Side-chain swaps in a nanobody against an anti-sigma factor

The target is an anti-sigma factor from Actinomycetota, possibly a single domain of it: MISMVGAGSERDARASIELQPQDEAGNWPMQVLVRGLEPSRDRDDFYELWLTRDGRTIASCGRFIVAGGLTTVQLSVPYGLRRYDGWVVTRAGSDEILLTTS

The starting nanobody, numbered sequentially like the target: EVQLVESGGGLVQAGGSLRLSCAASGFLDDNRTDTWYRQAPGKEREWVAAISYYGLTDYADSVKGRFTISRDNSKNTVYLQMNSLKPEDTAVYYCNVLVNDPYSPNGLYWGQGTQVTVSS

Predicted starting complex, target first:
Amino acid sequence: MISMVGAGSERDARASIELQPQDEAGNWPMQVLVRGLEPSRDRDDFYELWLTRDGRTIASCGRFIVAGGLTTVQLSVPYGLRRYDGWVVTRAGSDEILLTTS
Amino acid sequence: EVQLVESGGGLVQAGGSLRLSCAASGFLDDNRTDTWYRQAPGKEREWVAAISYYGLTDYADSVKGRFTISRDNSKNTVYLQMNSLKPEDTAVYYCNVLVNDPYSPNGLYWGQGTQVTVSS
């Protein structure tokens, strides 16, 4: 269980990441539970989960949209996770970090 | 094609109860969030209650303790049990399904709405 807390303009947002066992193709499925982000108005109004290293946003884990209240997100990544030390969420087209593990 | 059909709305006296239903077709179980919204005349649509596929729930403060969201996976139907109704609960209630899928486009689906009217 990896916990994320709000930063920047979304201070009250929260998320958790539960990593699932690596699948037969070598991907790492994960379930993300998120609440408190501004609800998406359409599917182009998305957020993105990223892996970080040494304070740098490095690799995308996928895009998602959110509803009011709790949203469940299933993502899957093909990366070796040992190369990274953190996670962040950003809004589409923005460098602003909305959720972080660090 | 995804379709959502709400039912169970009507006229009820303050303090009464109603149960809304939202029957859905074609959803992915693990990527789905079901949400009830409402919109009163002259107001913006607001979320009311949400439920994940695994049964985690969330409620707006204005309905906590009075409304309960639940889902019957065998019927692919989401319910909103509304107790201790107040005139300010008068609104059109909409069900919404949001699907986040890493292998296909995300889905955002709305029902047509069902009217709830609470008289004093």

All structures and binding effects here come from calculation, not experiment.

Candidate 1 is T35L + N100Y. Binder Thr35 (CDR1) grazes target Ala67 and Gly68, while Asn100 (CDR3) rests against target Phe64 and Val73 and hydrogen-bonds to the Ile65 backbone. What does enlarging both do?

Prediction: The pair is strongly disfavored by the calculation, which finds no reliable binding geometry. Either larger side chain may crowd the interface.

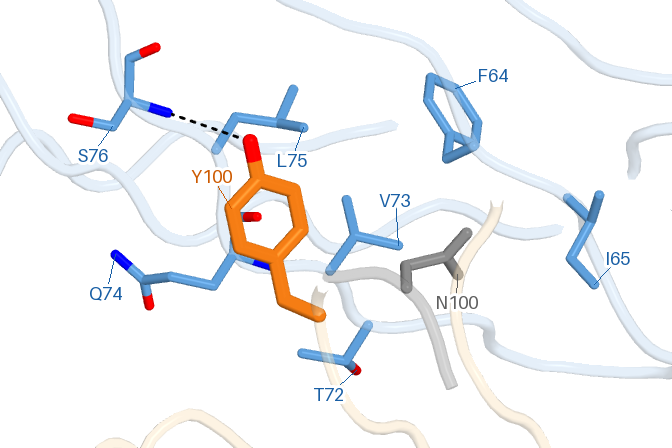
N100Y near target Phe64, Ile65 and Val73, with the old side chain gray, the new one orange and target residues blue. The close-ups each come from a single predicted structure, whose polar contacts are dashed; the description keeps to bonds found in a majority of the models.

Candidate 2 is N100A. How does the binder fare with a small methyl group in place of the amide that bonds to target Ile65?

Prediction: It is far less likely to bind, by the model, and its placement becomes uncertain. Alanine can hardly cause crowding, so the asparagine's hydrogen bond and fit probably matter.

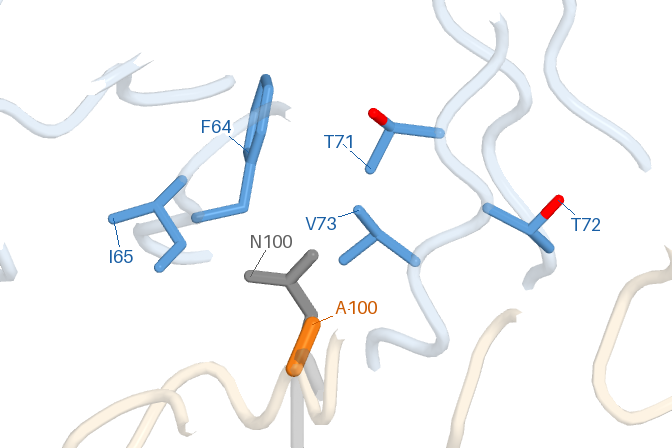
N100A beside target Phe64, Ile65 and Val73.

Candidate 3 is R32G + T33V, in CDR1. Binder Arg32 brushes target Thr72, and Thr33 lies against target Thr71 and hydrogen-bonds to the Thr72 backbone. What follows?

Prediction: The swaps are predicted to be highly damaging, leaving no dependable complex. Valine keeps threonine's shape but lacks its hydroxyl, a plausible cause, though glycine may also loosen the loop.

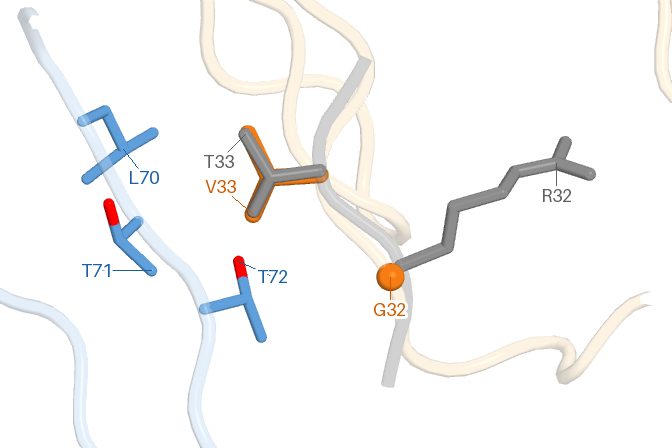
R32G + T33V laid onto the earlier design's pose, near target Leu70, Thr71 and Thr72.

Candidate 4 is D30Y + D58F. Binder Asp30 (CDR1) has no lasting target contact. Asp58 (CDR2) forms a salt bridge with target Arg35, touches Leu70 and hydrogen-bonds to its backbone. How do aromatic rings compare?

Prediction: They are disfavored by the calculation. Tyr30 makes no steady contact, and Phe58 meets target Leu33 and Leu70. The binder shifts, gaining hydrogen bonds from CDR1 but losing contact with target Gly68, Gln74 and Ile65 elsewhere. These gains seem not to repay the loss of Asp58's polar bonds.

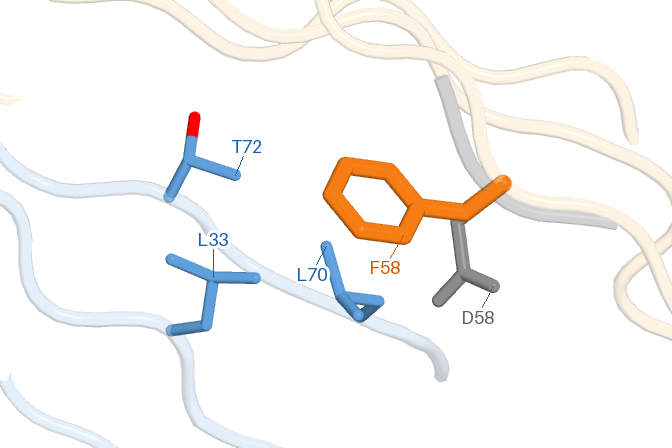
D58F near target Leu33, Leu70 and Thr72, with the old binder laid onto the new pose.

Candidate 5 is D30R + N100R. What happens when arginine replaces both the binder's unengaged Asp30 and its Asn100, which sits by target Phe64 and Val73?

Prediction: The effect is predicted to be severely deleterious, with no trustworthy pose. A long, charged side chain probably suits position 100 poorly, although its share is not isolated.

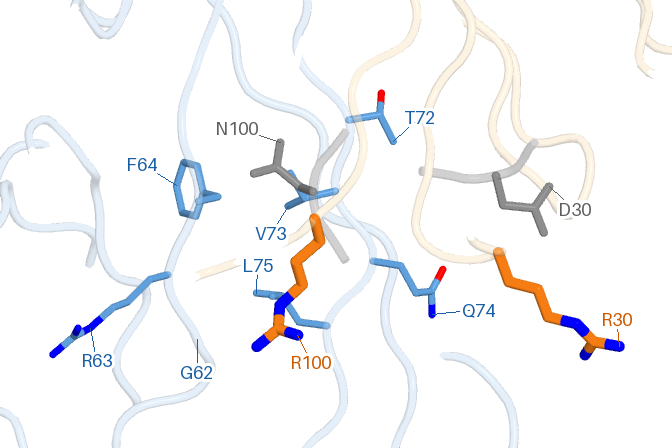
D30R + N100R, with target Arg63, Phe64, Val73 and Gln74.

Candidate 6 is G107Y. Binder Gly107 (CDR3) only skims target Ile65. What does adding a ring do?

Prediction: The swap is predicted to be neutral. Tyrosine also just skims Ile65, suggesting room but little to gain. The starting design remains the running best.

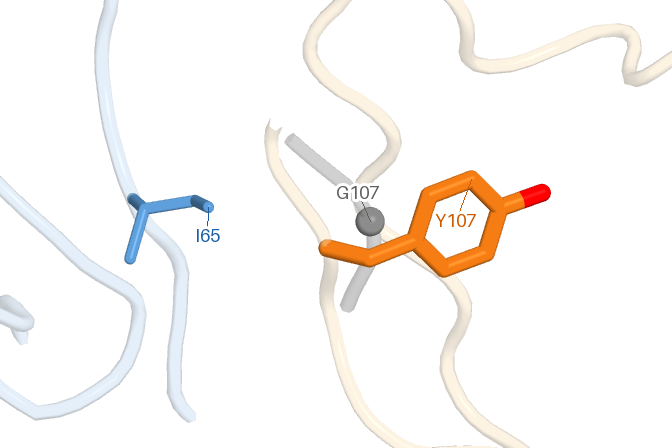
G107Y beside target Ile65.

Candidate 7 is T33D. How does a carboxylate serve where binder Thr33 meets target Thr71 and the Thr72 backbone?

Prediction: This swap alone makes the nanobody much less likely to bind, by the model, and no credible pose emerges. Aspartate lacks threonine's methyl and donor hydroxyl, and its charge may be costly to bury.

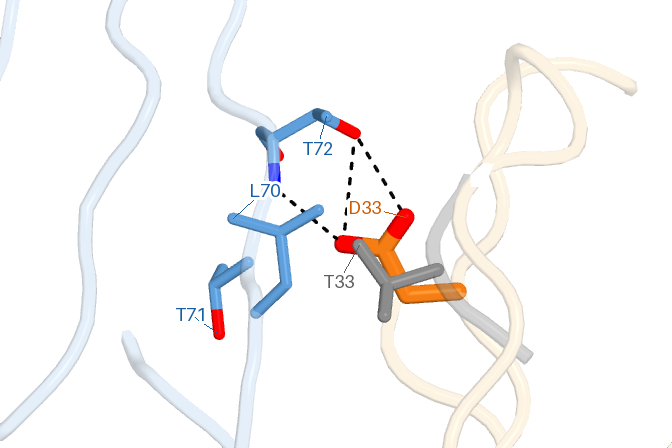
T33D near target Leu70, Thr71 and Thr72.

Candidate 8 is Y54F. Binder Tyr54 (CDR2) leans on target Gln31. Does its hydroxyl matter?

Prediction: Removal is predicted to be tolerated, with no clear gain, and is not kept. Phenylalanine preserves the Gln31 contact, so the hydroxyl appears dispensable.

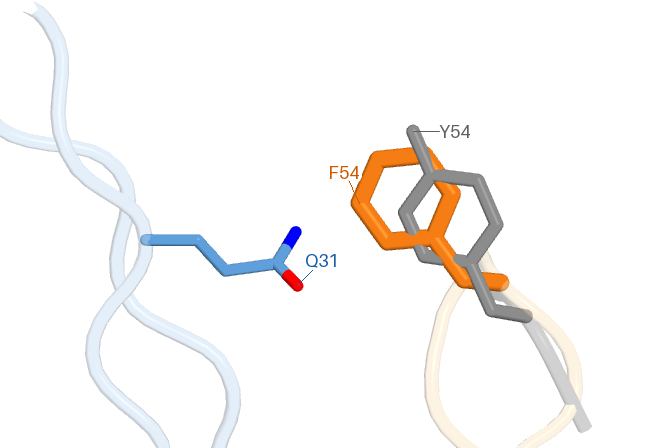
Y54F beside target Gln31.

Candidate 9 is Y54G + L98N. Binder Tyr54 touches target Gln31, and Leu98 (CDR3) covers target Ile65, Val66 and Ala67. What comes of changing both?

Prediction: The calculation heavily disfavors the pair and cannot settle on a complex. A polar amide probably suits that hydrophobic patch badly, but removing the side chain at 54 could contribute.

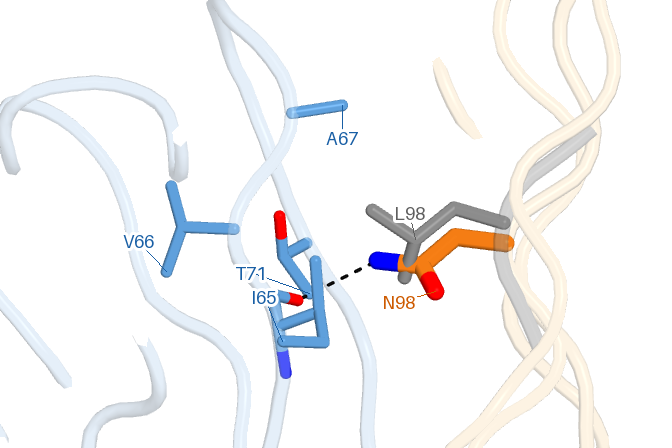
L98N near target Ile65, Val66, Ala67 and Thr71.

Candidate 10 is L56P + L108K. Binder Leu56 (CDR2) contacts target Leu33 and Leu70, and Leu108 (CDR3) lies against target Asp42. How do proline and lysine compare?

Prediction: The candidate is less likely to bind, by the model. Pro56 keeps Leu33 but loses Leu70, and Lys108 hydrogen-bonds to the target's Ser40 backbone instead of pairing with Asp42. Reduced nonpolar contact at either site may be responsible.

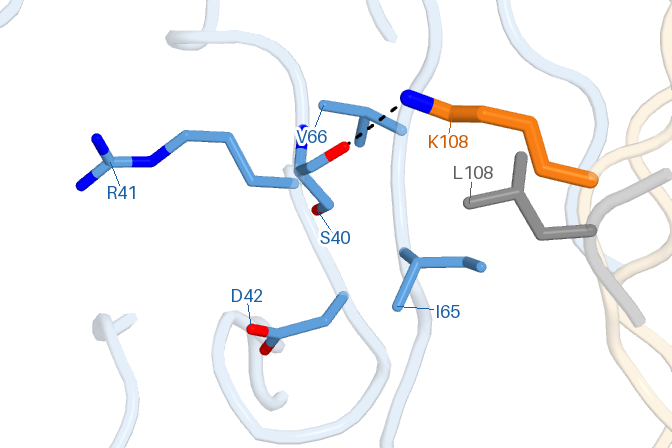
L108K near target Ser40, Arg41, Asp42 and Ile65.

Candidate 11 is R32Q + D58Y. Binder Arg32 lightly touches target Thr72, while Asp58 bonds to target Arg35 and Leu70. What is the effect?

Prediction: The pair is predicted to be deleterious, and its pose is uncertain. Tyrosine, like phenylalanine, cannot form the salt bridge, which may explain the decline, though Gln32 is not tested separately.

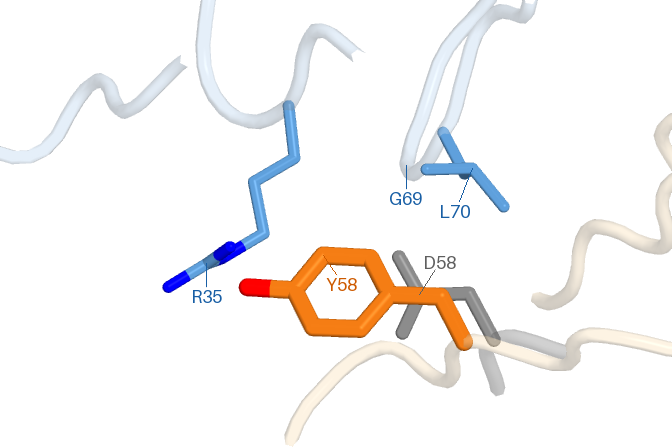
D58Y near target Arg35, Gly69 and Leu70.

Candidate 12 is T33A + Y54E. What results from trimming the binder threonine at target Thr71 and Thr72 while putting an acid in place of the ring at target Gln31?

Prediction: Together they are predicted to be very damaging, and the binder cannot be placed reliably. Losing Thr33's hydrogen bond could suffice, while Glu54's part is unknown.

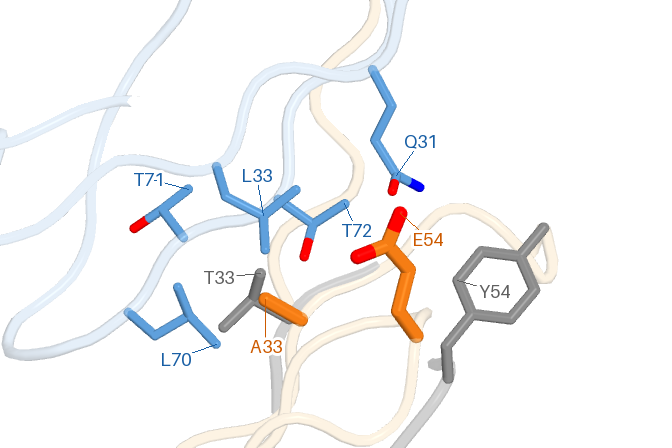
T33A + Y54E laid onto the earlier design's pose, near target Gln31, Thr71 and Thr72.

Candidate 13 is L98Y + N100W. Binder Leu98 and Asn100 together cover target Phe64 through Ala67, plus Val73. How do large aromatics fare here?

Prediction: They are sharply disfavored by the calculation, with no convincing pose. The rings may not fit, and tryptophan cannot reproduce asparagine's amide.

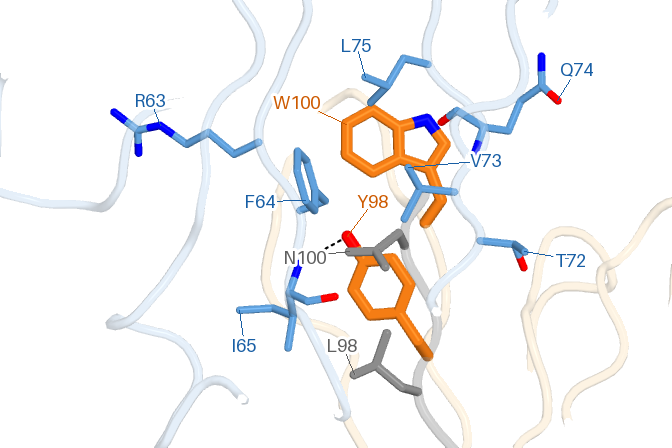
L98Y + N100W near target Phe64, Ile65, Val73 and Gln74.

Candidate 14 is S52G. Binder Ser52 (CDR2) has glancing contact with target Leu70 and Thr72. What does removing its side chain do?

Prediction: The swap is predicted to be beneficial, and this becomes the running best. Gly52 only brushes Thr72, but binder Thr33 and the Tyr53 backbone gain hydrogen bonds to that residue, and Leu108 reaches target Ile65. Glycine probably lets its neighbors settle closer to the target strand.

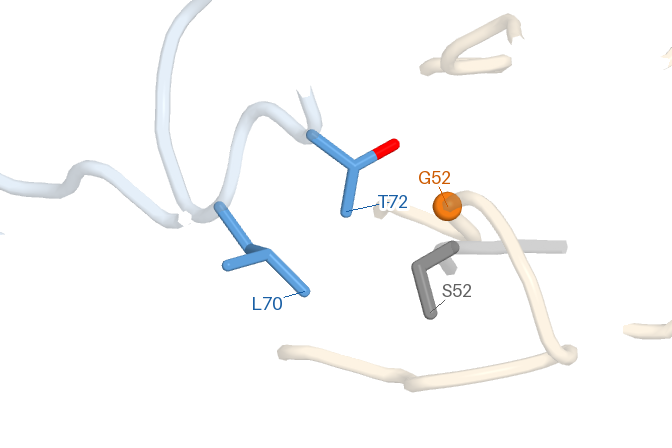
S52G near target Leu70 and Thr72.

Candidate 15 is R32G, on the running best carrying Gly52. Does the binder's Arg32, which just grazes target Thr72, matter by itself?

Prediction: Without it, the nanobody is less likely to bind, by the model. Gly32 still grazes Thr72, while contact with target Gln74 passes from binder Asn31 to Tyr53. The contacts explain little, and a floppier CDR1 is one possibility.

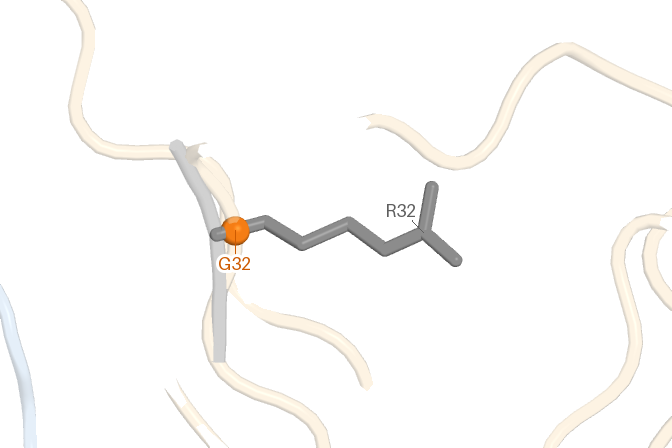
R32G, with no target residue close enough to be drawn.

Candidate 16 is T33N + L98E. Binder Thr33 now bonds to both the backbone and side chain of target Thr72, and Leu98 covers target Ile65 through Ala67. What do an amide and an acid do?

Prediction: The combination is predicted to be highly deleterious, with no reliable pose. Asparagine may miss threonine's bonding geometry, and glutamate would put charge on a hydrophobic patch.

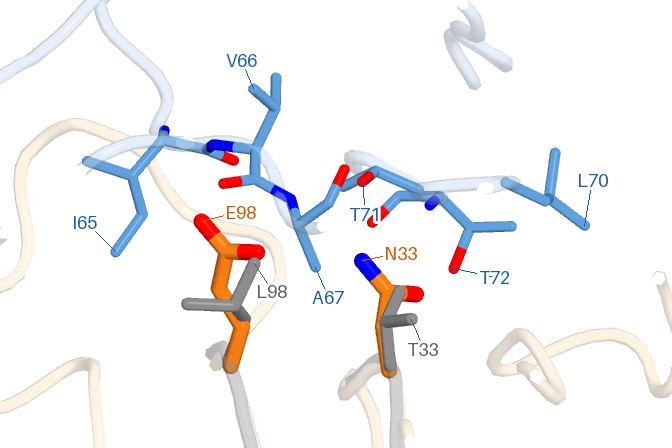
T33N + L98E laid onto the earlier design's pose, near target Ile65, Val66, Ala67, Thr71 and Thr72.

Candidate 17 is Y53Q + L98I. Binder Tyr53 (CDR2) rests on target Thr72 and bonds to it through its own backbone, while Leu98 sits on the target's Ile65 patch. What changes?

Prediction: The pair is favored by the calculation and joins Gly52 in the running best. Both positions keep their contacts, and binder Leu108 adds target Ser40. Isoleucine may fit the patch better, but the contacts do not show which swap helps.

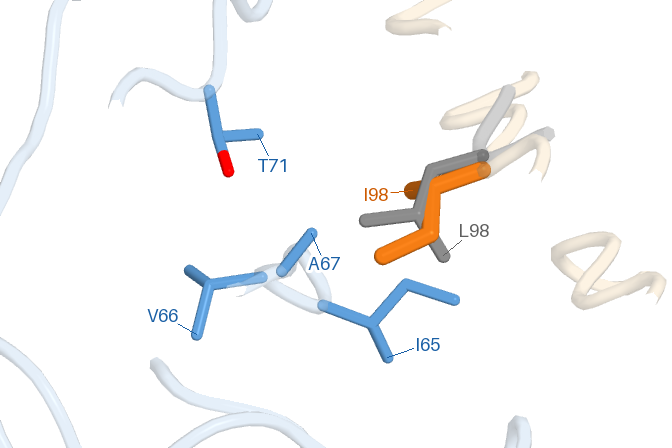
L98I near target Ile65, Val66, Ala67 and Thr71.

Candidate 18 is D29S + Y54N. Binder Asp29 (CDR1) has no persistent target contact, and Tyr54 leans on target Gln31. How do small, neutral polar residues compare?

Prediction: The swaps are predicted to be advantageous, and both enter the running best. Ser29 remains unengaged. Asn54 hydrogen-bonds to Gln31, and binder Gln53 now touches Gln31 and adds hydrogen bonds to target Thr72 and Gln74. This network seems to outweigh lost contacts between binder Leu56 and target Leu33, and between binder Asn106 and target Ile65, though Ser29 may contribute.

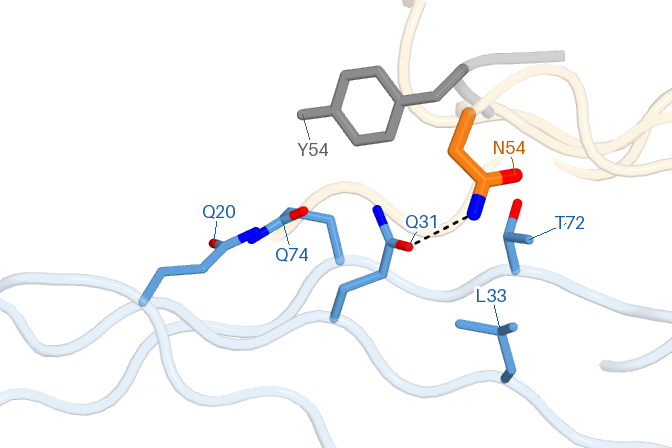
Y54N near target Gln31, Leu33, Thr72 and Gln74.

Candidate 19 is Q53Y + L108N. Binder Gln53 engages target Gln31, Thr72 and Gln74, and Leu108 nestles against target Ser40, Asp42 and Ile65. What do these swaps do?

Prediction: The calculation disfavors them. Tyr53 hydrogen-bonds to Gln31 and Gln74 but loses the side-chain bond to Thr72, and Asn108 makes only faint contact. Binder Asn106 regains target Ile65, while Tyr103 loses a hydrogen bond to target Ser76. Weaker packing at 108 is a plausible cause, but neither swap is isolated.

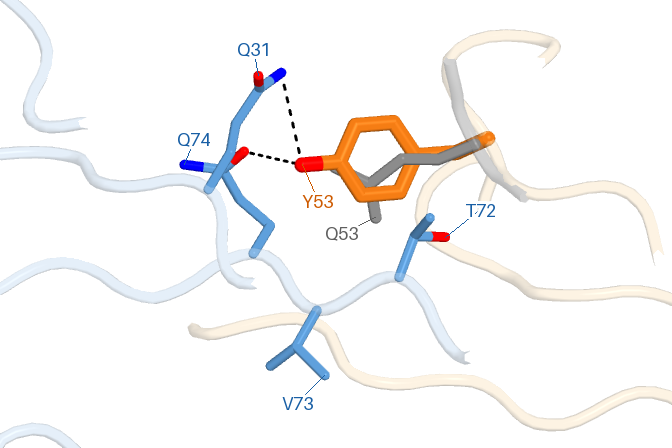
Q53Y near target Gln31, Thr72, Val73 and Gln74.

The best design overall is candidate 18, carrying D29S + S52G + Y53Q + Y54N + L98I. It has a confidently modelled interface and is far more likely to bind than the start, by the model: EVQLVESGGGLVQAGGSLRLSCAASGFLSDNRTDTWYRQAPGKEREWVAAIGQNGLTDYADSVKGRFTISRDNSKNTVYLQMNSLKPEDTAVYYCNVIVNDPYSPNGLYWGQGTQVTVSS

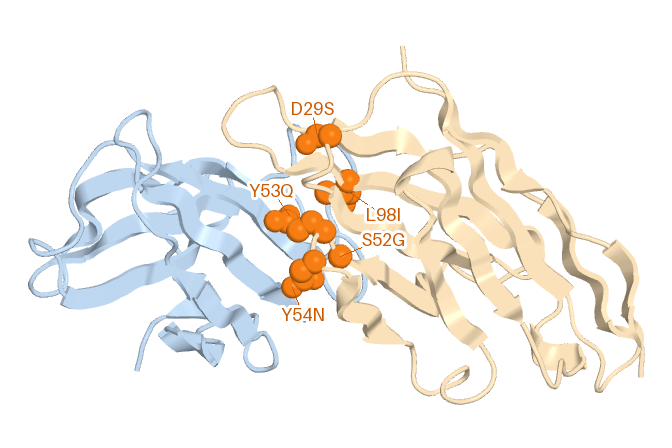
The final complex, with the target pale blue, the binder pale orange and side chains that differ from the start as orange spheres.

The predictions favor a binder that follows the target from Phe64 to Ser76, with compact polar side chains bonding to its backbone. Binder Asn100 at target Ile65 and Thr33 at target Thr72 have the clearest support, since a single swap at either is predicted to be highly damaging. Glycine is favored at 52, apparently making room near Thr72.

Paired swaps suggest the rest: neutral amides at binder 53 and 54 for target Gln31, Thr72 and Gln74, aspartate at 58 for target Arg35, and branched hydrophobic residues at 56, 98 and 108 for target Leu70, the Ile65 to Ala67 patch and the Ser40 loop. The calculations argue against replacing Thr33 or Asn100, against glycine at 32 and, less directly, against aromatics at 58 and polar or aromatic side chains at 98.